Nanobody mutations against an archaeal RelE/StbE toxin

The target was an addiction module toxin of the RelE/StbE family, from Archaea.

Target sequence: MSRPLDSVRREYASTTEFERQFKKLTKKDRALRDRLLRKINQILSDPEIGEPKSHALRHIRGSHVDPYVIVYVFNGNTITFIYVDHHDATYKKAPYILAKYRL

Starting nanobody (both chains numbered sequentially): DVQLVESGGGLVQAGGSLRLSCAASGFTLVLSEVYWGRQAPGKGREWVSGIDGPGGDTAYAKSVKGRFTISRDNAKNTLYLQMNNLKPEDTALYYCARYDVRSKTLAYWGQGTQVTVSS

Backbone model:
């Protein structure tokens, strides 16, 4: 069944961990929410803007919204938002979330 | 658990207005592609309006364009449908739904709220 919205955007999804963090970080900070949404929209338009984590895992990318980083995967034309937090916290958590969802 | 609960339906005269609400839980509206749909008695479901999550792009069925407005309140995680200049043919059970990327279908439908437009 085709989608009613007339969009040329790539398919996207978010992990529960990403949604929980997004809500936590933006609950009382509308300016940060707008900045995060702008970055999310940039990623959906061009998923290669994020820096690859490593050569062997080039489908894992990070993109900065200072002081935070959004980590996502881009594989098979679907973009999955994995986690968002400060740089070190995000890269510590991301591998466990990827393993949990077999990504 | 994903849940969608519609409200705001009722009986209204032709030319009148109603505002429907859809309270979402278990997911974040601004990160999701969500829709209003309707089903008139003896008819199949039809889409009415949708809003893309992060981008906020909207779409409307031809029959409601210019009369209905989809919106959301991110703080309340609630989707709205403002319906103006209502017509008897708008009479239907109205419900909201979320697009599911895995099944590529509209999933997680609410129970609906009845809108009845008298002439």
């Amino acid at each position: 069944m085709s989608r009613p919205l007339d969009s040329v955007r790539r398919e996207y999804a978010s992990t529960t961990e990403f949604e929980r963090q997004f809500k936590k970080l933006t609950k009382k900070d509308r300016a940060l929410r707008d900045r995060l949404l702008r970055k999310i929209n940039q990623i959906l338009s061009d998923p290669e803007i994020g820096e690859p984590k490593s050569h062997a895992l080039r489908h894992i990318r990070g993109s900065h919204v200072d002081p935070y980083v959004i980590v996502y995967v881009f594989n098979g034309n679907t973009i999955t938002f994995i986690y968002v937090d400060h740089h070190d916290a995000t890269y510590k958590k991301a591998p466990y979330i990827l393993a949990k969802y077999r990504l | 658990d994903v849940q969608l609960v519609e409200s705001g339906g009722g009986l209204v005269q032709a030319g009148g207005s109603l505002r429907l609400s859809c309270a979402a839980s278990g997911f974040t509206l601004v990160l999701s592609e969500v829709y209003w749909g309707r089903q008139a008695p003896g008819k199949g479901r039809e889409w009415v309006s949708g809003i893309d999550g992060p981008g906020g792009d909207t779409a409307y069925a031809k029959s409601v364009k210019g009369r209905f407005t989809i919106s959301r309140d991110n703080a309340k995680n609630t989707l709205y449908l403002q319906m103006n200049n209502l017509k008897p043919e708008d009479t239907a059970l109205y419900y909201c739904a979320r697009y599911d990327v895995r099944s590529k279908t509209l999933a997680y439908w609410g129970q609906g709220t009845q809108v009845t437009v008298s002439s």

All structures and effects on binding were computed, not measured.

1. I51M changed a CDR2 isoleucine that only grazed target Leu5. In this variant, the predicted interaction with the target was preserved. Methionine made the same glancing contact, so one hydrophobic side chain apparently stood in for the other. The starting nanobody remained the template, the design on which the next variant was built.

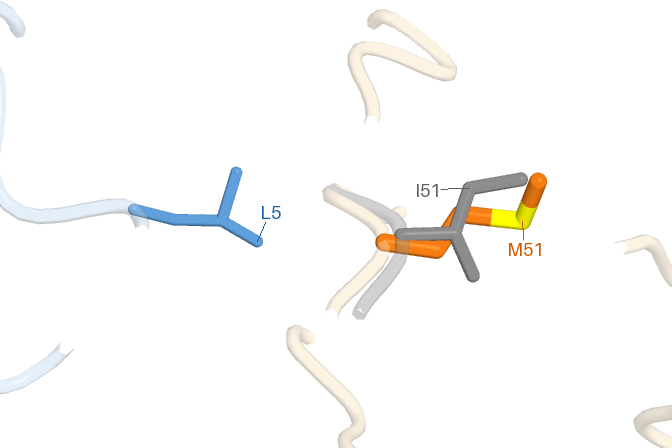
I51M beside target Leu5, with the old side chain in gray, the new one in orange and the target in blue. Each close-up shows one of several predicted models, with close polar atoms joined by dashes; the text counts only contacts that most of the models share.

2. V30A+D52S+T105G touched all three CDRs. Val30 rested against target Phe22 and Leu37, Asp52 formed a salt bridge with target Arg9 and a hydrogen bond with Tyr12, and Thr105 had no lasting contact. Binding was expected to decrease relative to the template, which was kept. Ala30 retained only Leu37, Ser52 made only faint contacts, and binder Pro54 and Gly55 lost their backbone hydrogen bonds to target Asn41. Shortening two contacting side chains probably loosened the fit.

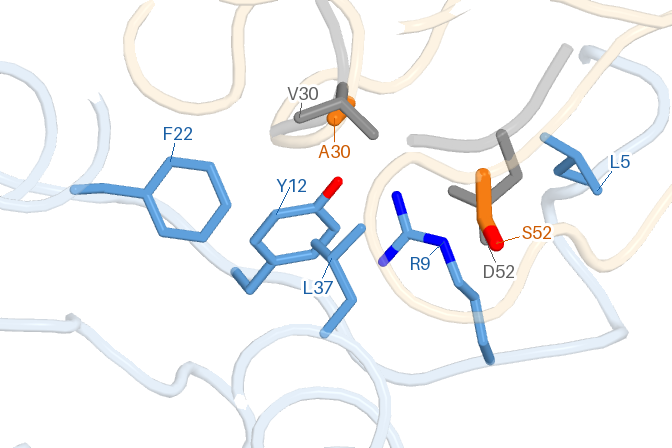
D52S and V30A with target Leu5, Arg9, Tyr12, Phe22 and Leu37.

3. In L31H+G53L+V101K, the original Leu31 lay against target Phe18, Glu19 and Phe22, the Gly53 backbone hydrogen-bonded to target Tyr12, and Val101 skimmed target Glu11, Tyr12 and Thr78. Predicted affinity moved sharply downward, and the template stayed. The variant could not be placed reliably on the target. A polar histidine beside phenylalanines or a bulky replacement for glycine could each have been responsible.

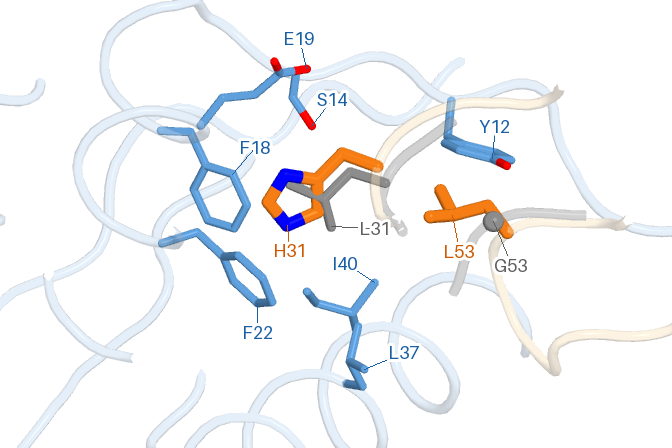
L31H and G53L laid onto the template's pose, near target Tyr12, Phe18, Glu19 and Phe22.

4. L31V changed only the leucine facing target Phe18, Glu19 and Phe22. The modelled interaction was greatly weakened, and the mutation was dropped. No dependable binding geometry emerged. Valine is hydrophobic but shorter and branched closer to the backbone, which suggests that this helical patch needs leucine's reach and shape.

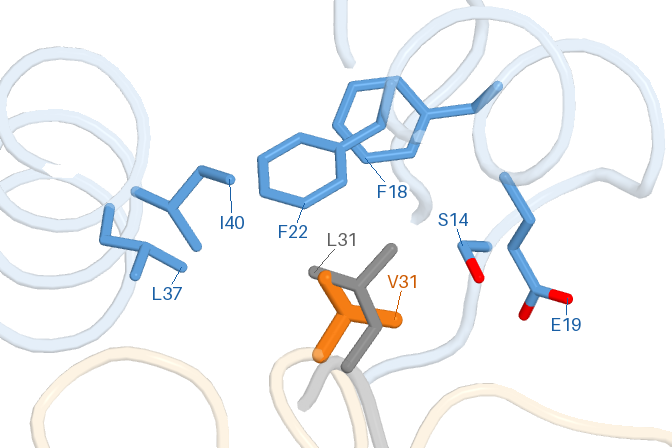
L31V among target Ser14, Phe18, Glu19, Phe22, Leu37 and Ile40.

5. G50I+I51Y enlarged two CDR2 residues that each brushed target Leu5. Binding was expected to decrease, leaving the template unchanged. Ile50 settled against target Pro4 and Leu5, while Tyr51 found no stable partner. Binder Glu33 lost its packing against target Arg3 and Leu5, and binder Tyr35 its hydrogen bond to the Leu5 backbone. The added bulk seemed to displace more than it contributed.

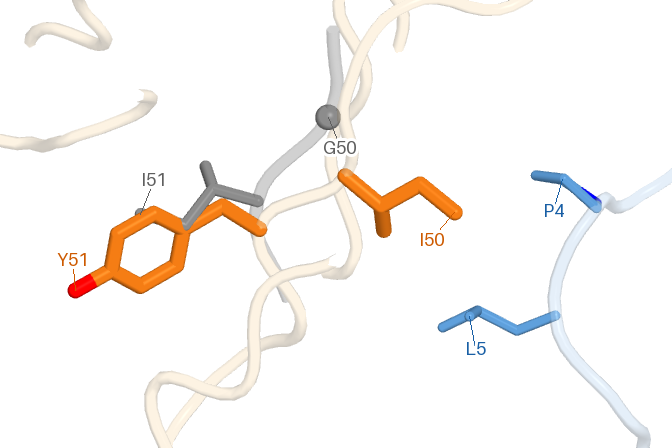
G50I and I51Y beside target Pro4 and Leu5.

6. T28S+D52S+K104R replaced Thr28, which touched target Phe22 and bonded through its backbone to Glu19; Asp52, the partner of target Arg9 and Tyr12; and Lys104, which just reached target Glu11. Computed affinity fell steeply, and the template was retained. The complex was too uncertain for its contacts to be read. D52S was shared with variant 2, making it a suspect, although neither variant isolated it.

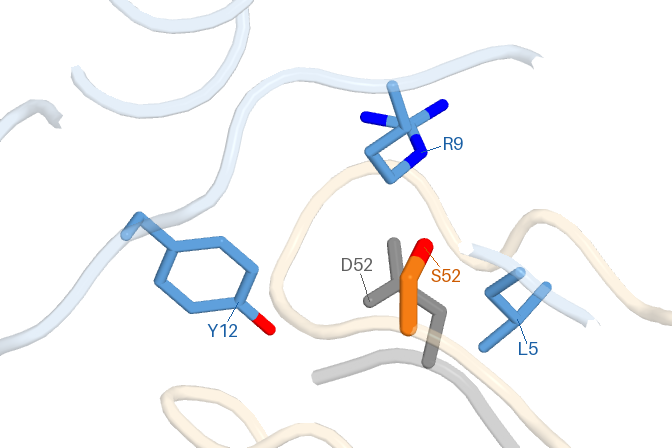
D52S with target Leu5, Arg9 and Tyr12.

7. S32Y+D52Y put tyrosines in place of Ser32, which hardly reached target Tyr12, and Asp52, which bonded to target Arg9 and Tyr12. The predicted interaction was strengthened, and this variant became the template. Tyr32 made a backbone hydrogen bond to target Tyr12 and both lay against and hydrogen-bonded to Glu19. Tyr52 contacted target Leu5, Arg9 and Tyr12 and bonded to the Arg10 backbone. Broad rings with polar tips apparently outweighed the loss of the Asp52 salt bridge, though the credit could not be divided between them.

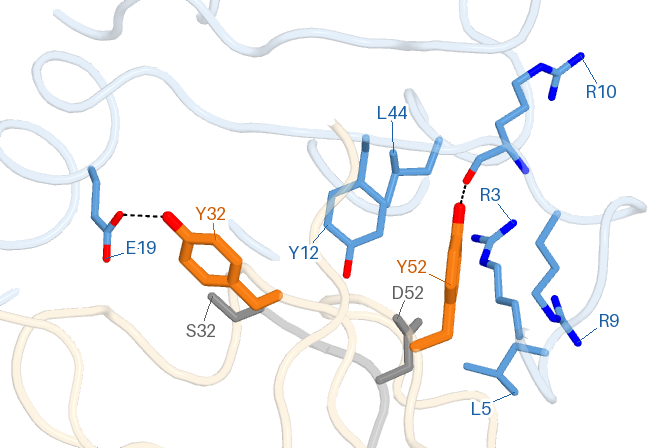
S32Y and D52Y with target Leu5, Arg9, Arg10, Tyr12 and Glu19.

8. L31H+D57Q altered Leu31, now against target Glu19 and Phe22, and Asp57, which formed a salt bridge with target Arg9. Binding was expected to drop far below that of the template, so neither mutation was kept. No trustworthy complex was obtained. The result fitted the earlier sensitivity of Leu31, but removing the charge opposite Arg9 may also have mattered.

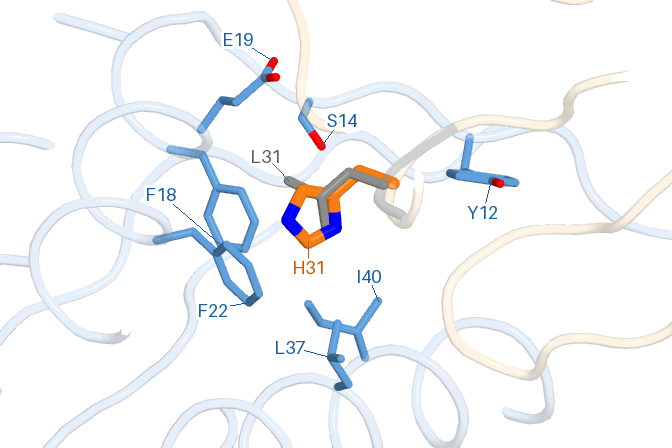
L31H laid onto the template's pose, near target Phe18, Glu19, Phe22 and Leu37.

9. Before E33Q+K104R+L106Y, Glu33 formed a salt bridge with target Arg3, touched Leu5 and Tyr12, and made a backbone hydrogen bond to Tyr12. Lys104 paired with target Glu11, and Leu106 touched target Met1. Predicted affinity moved upward, and all three mutations entered the template. The nanobody shifted: Gln33 lay against target Tyr12, Arg104 hydrogen-bonded to the backbone of target Arg102, and Tyr106 touched and bonded to target Glu11. Binder Leu31 gained a backbone hydrogen bond to target Ser14, while binder Tyr35 let go of Pro4 and the Leu5 backbone. Trading the target's N-terminal loop for its Glu11–Ser14 strand may explain the gain.

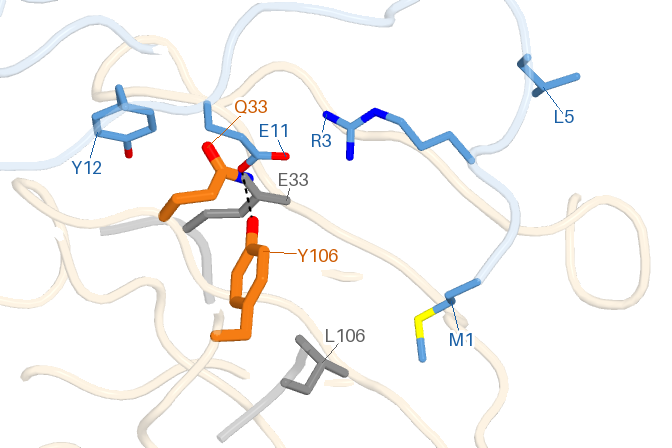
E33Q and L106Y with target Met1, Arg3, Leu5, Glu11 and Tyr12.

10. Y32V+A59K+R102N replaced Tyr32, which engaged target Tyr12, Ser14 and Glu19; Ala59, which grazed target Pro4; and binder Arg102, which touched target Tyr101 near the like-charged Lys100. The modelled interaction was weakened, and the template stood. Val32 kept only the backbone bond to Tyr12, Lys59 reached target Leu5, and Asn102 still touched Tyr101. Losing the tyrosine's contacts probably cost more than relieving the charge repulsion returned.

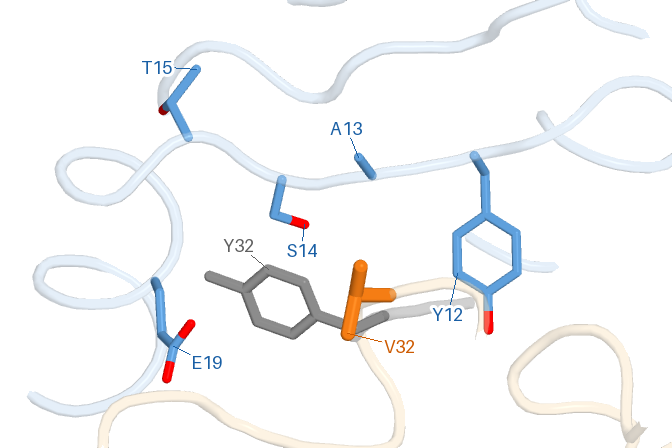
Y32V with target Tyr12, Ala13, Ser14, Thr15 and Glu19.

11. T28I changed a CDR1 threonine that sat against target Glu19 and hydrogen-bonded to it through both backbone and side chain. Binding was expected to increase, and this became the template. Ile28 kept the packing and backbone bond, so the hydroxyl appeared dispensable. Elsewhere, binder Tyr99 gained contact with target Thr78, and binder Val30 lost target Leu37. A larger nonpolar surface may have helped, but the contacts gave no clear explanation.

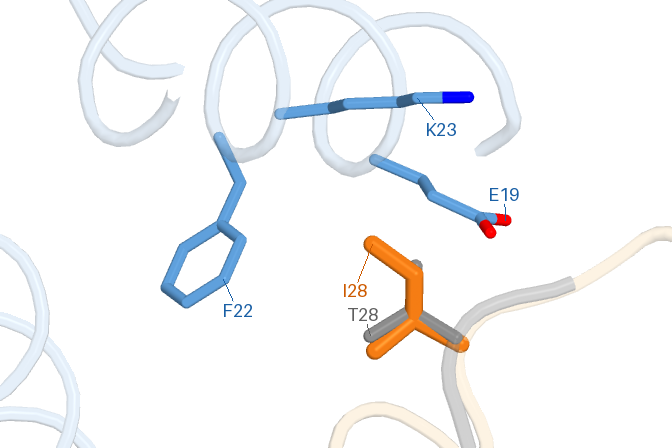
T28I beside target Glu19, Phe22 and Lys23.

12. P54K+D57T replaced Pro54, nestled against target Leu37, Ile40 and Asn41, and Asp57, the salt-bridge partner of target Arg9. Computed affinity moved far downward, and the pair was discarded. The binding geometry could not be established. A flexible, charged lysine would plausibly suit that largely hydrophobic helix face poorly, and threonine could not replace the aspartate's charge.

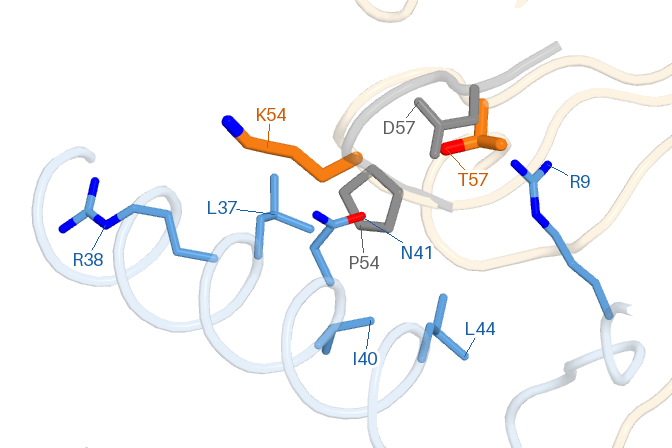
P54K and D57T laid onto the template's pose, near target Arg9, Leu37, Ile40 and Asn41.

13. Y32S+Q33E+Y52S changed three residues gathered around target Tyr12. Tyr32 also contacted target Ala13, Ser14 and Glu19, Gln33 touched target Glu11, and Tyr52 reached target Arg9, Arg10 and Leu44. The predicted interaction was greatly weakened, and the template was kept. Ser32 scarcely met Tyr12, although Ser52 hydrogen-bonded to it. The nanobody shifted, with Glu33 returning to target Arg3 and Leu5, and binder Leu31 losing its bond to target Ser14. Renewed N-terminal contacts apparently could not make up for a looser hold on the strand.

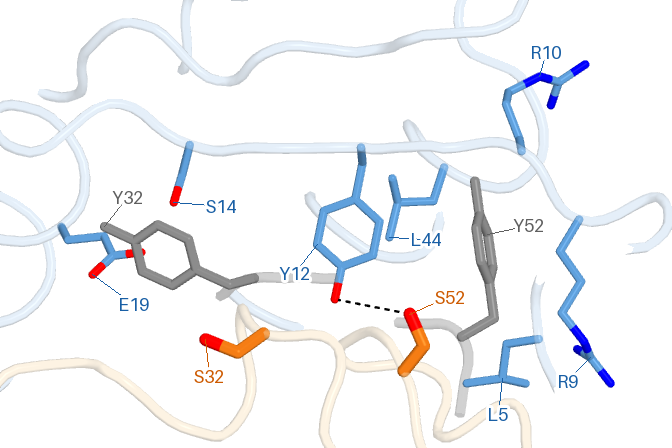
Y32S and Y52S with target Leu5, Arg9, Arg10, Tyr12, Ser14, Glu19 and Leu44.

14. Y32S+Y52S removed the same two rings from around target Tyr12 while leaving Gln33 in place. Binding was expected to decrease sharply relative to the template, which again stayed. Ser32 held the backbone bond to Tyr12, but Ser52 only brushed target Arg10 and Tyr12. A new salt bridge between binder Arg98 and target Glu19 seemed insufficient compensation. A large predicted loss therefore did not require Q33E.

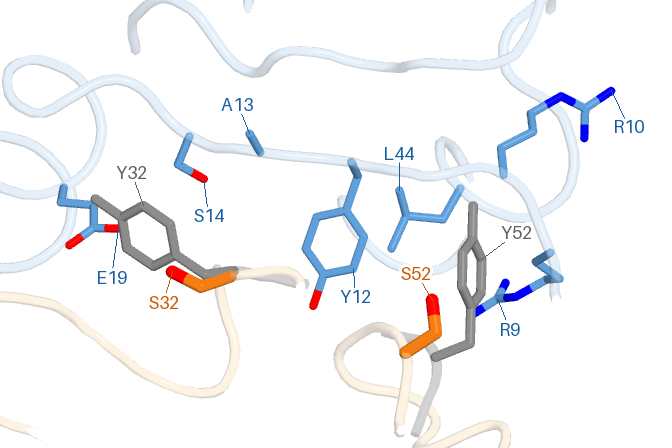
Y32S and Y52S with target Arg9, Arg10, Tyr12, Ala13, Ser14, Glu19 and Leu44.

15. Y35L+G53E changed Tyr35, by now without a persistent target contact, and Gly53, whose backbone bonded to target Tyr12. Predicted affinity dropped steeply, and the variant was set aside. Leu35 touched target Leu5, while Glu53 pressed against target Tyr12, Asn41 and Leu44 without the backbone bond. Forcing a charged side chain into this partly hydrophobic space was a likely cost, although Y35L may have contributed.

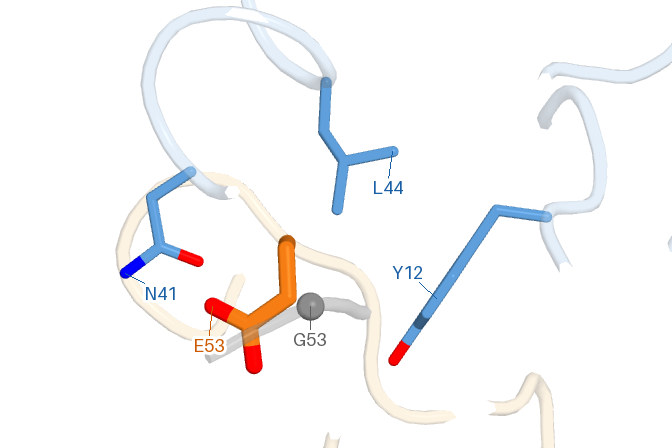
G53E among target Tyr12, Asn41 and Leu44.

16. Y52S alone removed the ring that lay against target Arg9, Arg10, Tyr12 and Leu44 and hydrogen-bonded to the Arg10 backbone. The computed interaction was greatly weakened, so the template kept Tyr52. Serine made only marginal contacts with target Leu5, Val8 and Tyr12. Binder Leu31, Gln33 and Tyr99 also lost contacts with target Ser14, Glu11 and Thr78, respectively, suggesting that this tyrosine helped seat the other loops too.

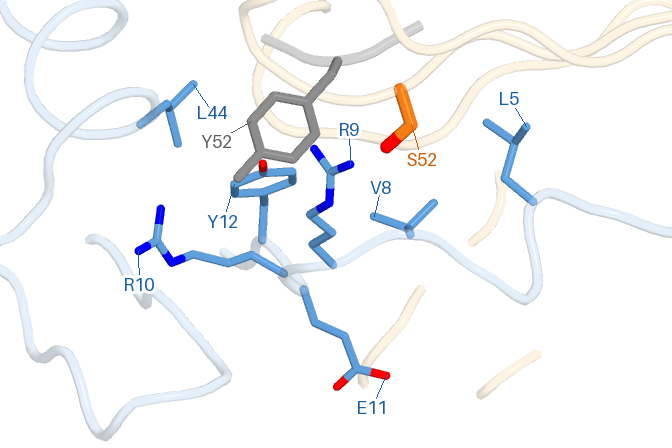
Y52S with target Leu5, Val8, Arg9, Arg10, Glu11, Tyr12 and Leu44.

17. Y32F+Y99R took the hydroxyl from Tyr32, which hydrogen-bonded to target Glu19, and replaced Tyr99, which leaned on target Thr78. Binding was expected to decrease, and the template was unchanged. Phe32 kept the backbone bond to target Tyr12 and contact with Ser14 and Glu19, but lost the Glu19 hydrogen bond and the Ala13 contact. Arg99 formed a salt bridge with target Glu11, while binder Tyr106 lost its packing there and binder Val101 left target Thr80. Either the missing hydroxyl or the rearranged CDR3 contacts could account for the decline.

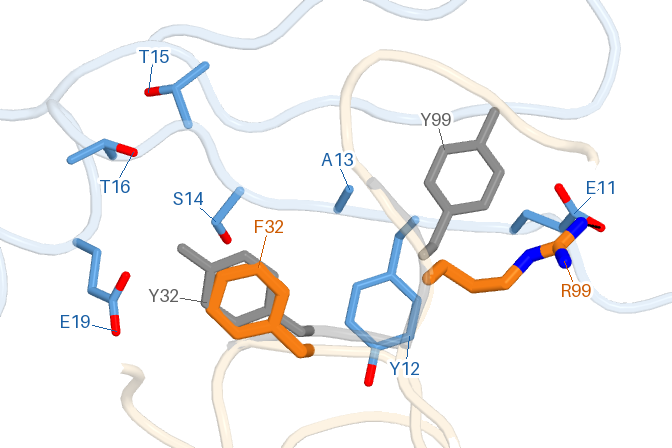
Y32F and Y99R with target Glu11, Tyr12, Ala13, Ser14 and Glu19.

The best design overall was variant 11, carrying T28I+S32Y+E33Q+D52Y+K104R+L106Y. It was predicted to bind far better than the starting nanobody, and its interface was modelled with confidence.

Final sequence: DVQLVESGGGLVQAGGSLRLSCAASGFILVLYQVYWGRQAPGKGREWVSGIYGPGGDTAYAKSVKGRFTISRDNAKNTLYLQMNNLKPEDTALYYCARYDVRSRTYAYWGQGTQVTVSS

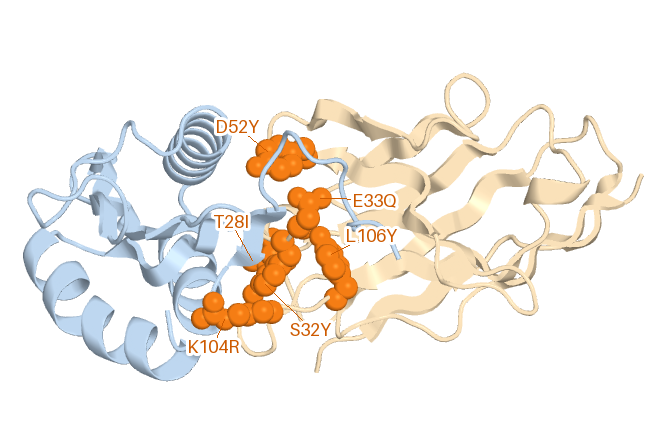
The final complex, with the target in pale blue, the binder in pale orange and the side chains that differ from the start as orange spheres.

The predictions favor a binder that holds the target's Glu11–Ser14 strand, especially Tyr12, along with the neighboring helices. Binder residues 30–33 and Gly53 supplied backbone hydrogen bonds to that strand. Among side chains, single mutations gave the clearest support to tyrosine at 52, spanning target Arg9, Arg10, Tyr12 and Leu44; leucine at 31, against target Glu19 and Phe22; and isoleucine at 28, beside Glu19.

With less certainty, because the mutations came in groups, the predictions also favor tyrosine at 32 to bond with target Glu19, glycine at 53 and proline at 54 beside the target's Leu37–Leu44 helix, aspartate at 57 opposite target Arg9, and the combination of Gln33, Arg104 and Tyr106. They argue against small side chains at 32 and 52, shorter or polar ones at 31, and added bulk or charge at 53 and 54. Extra salt bridges or contacts with the target's N-terminal loop were not enough to raise predicted affinity when contacts elsewhere in the interface were lost.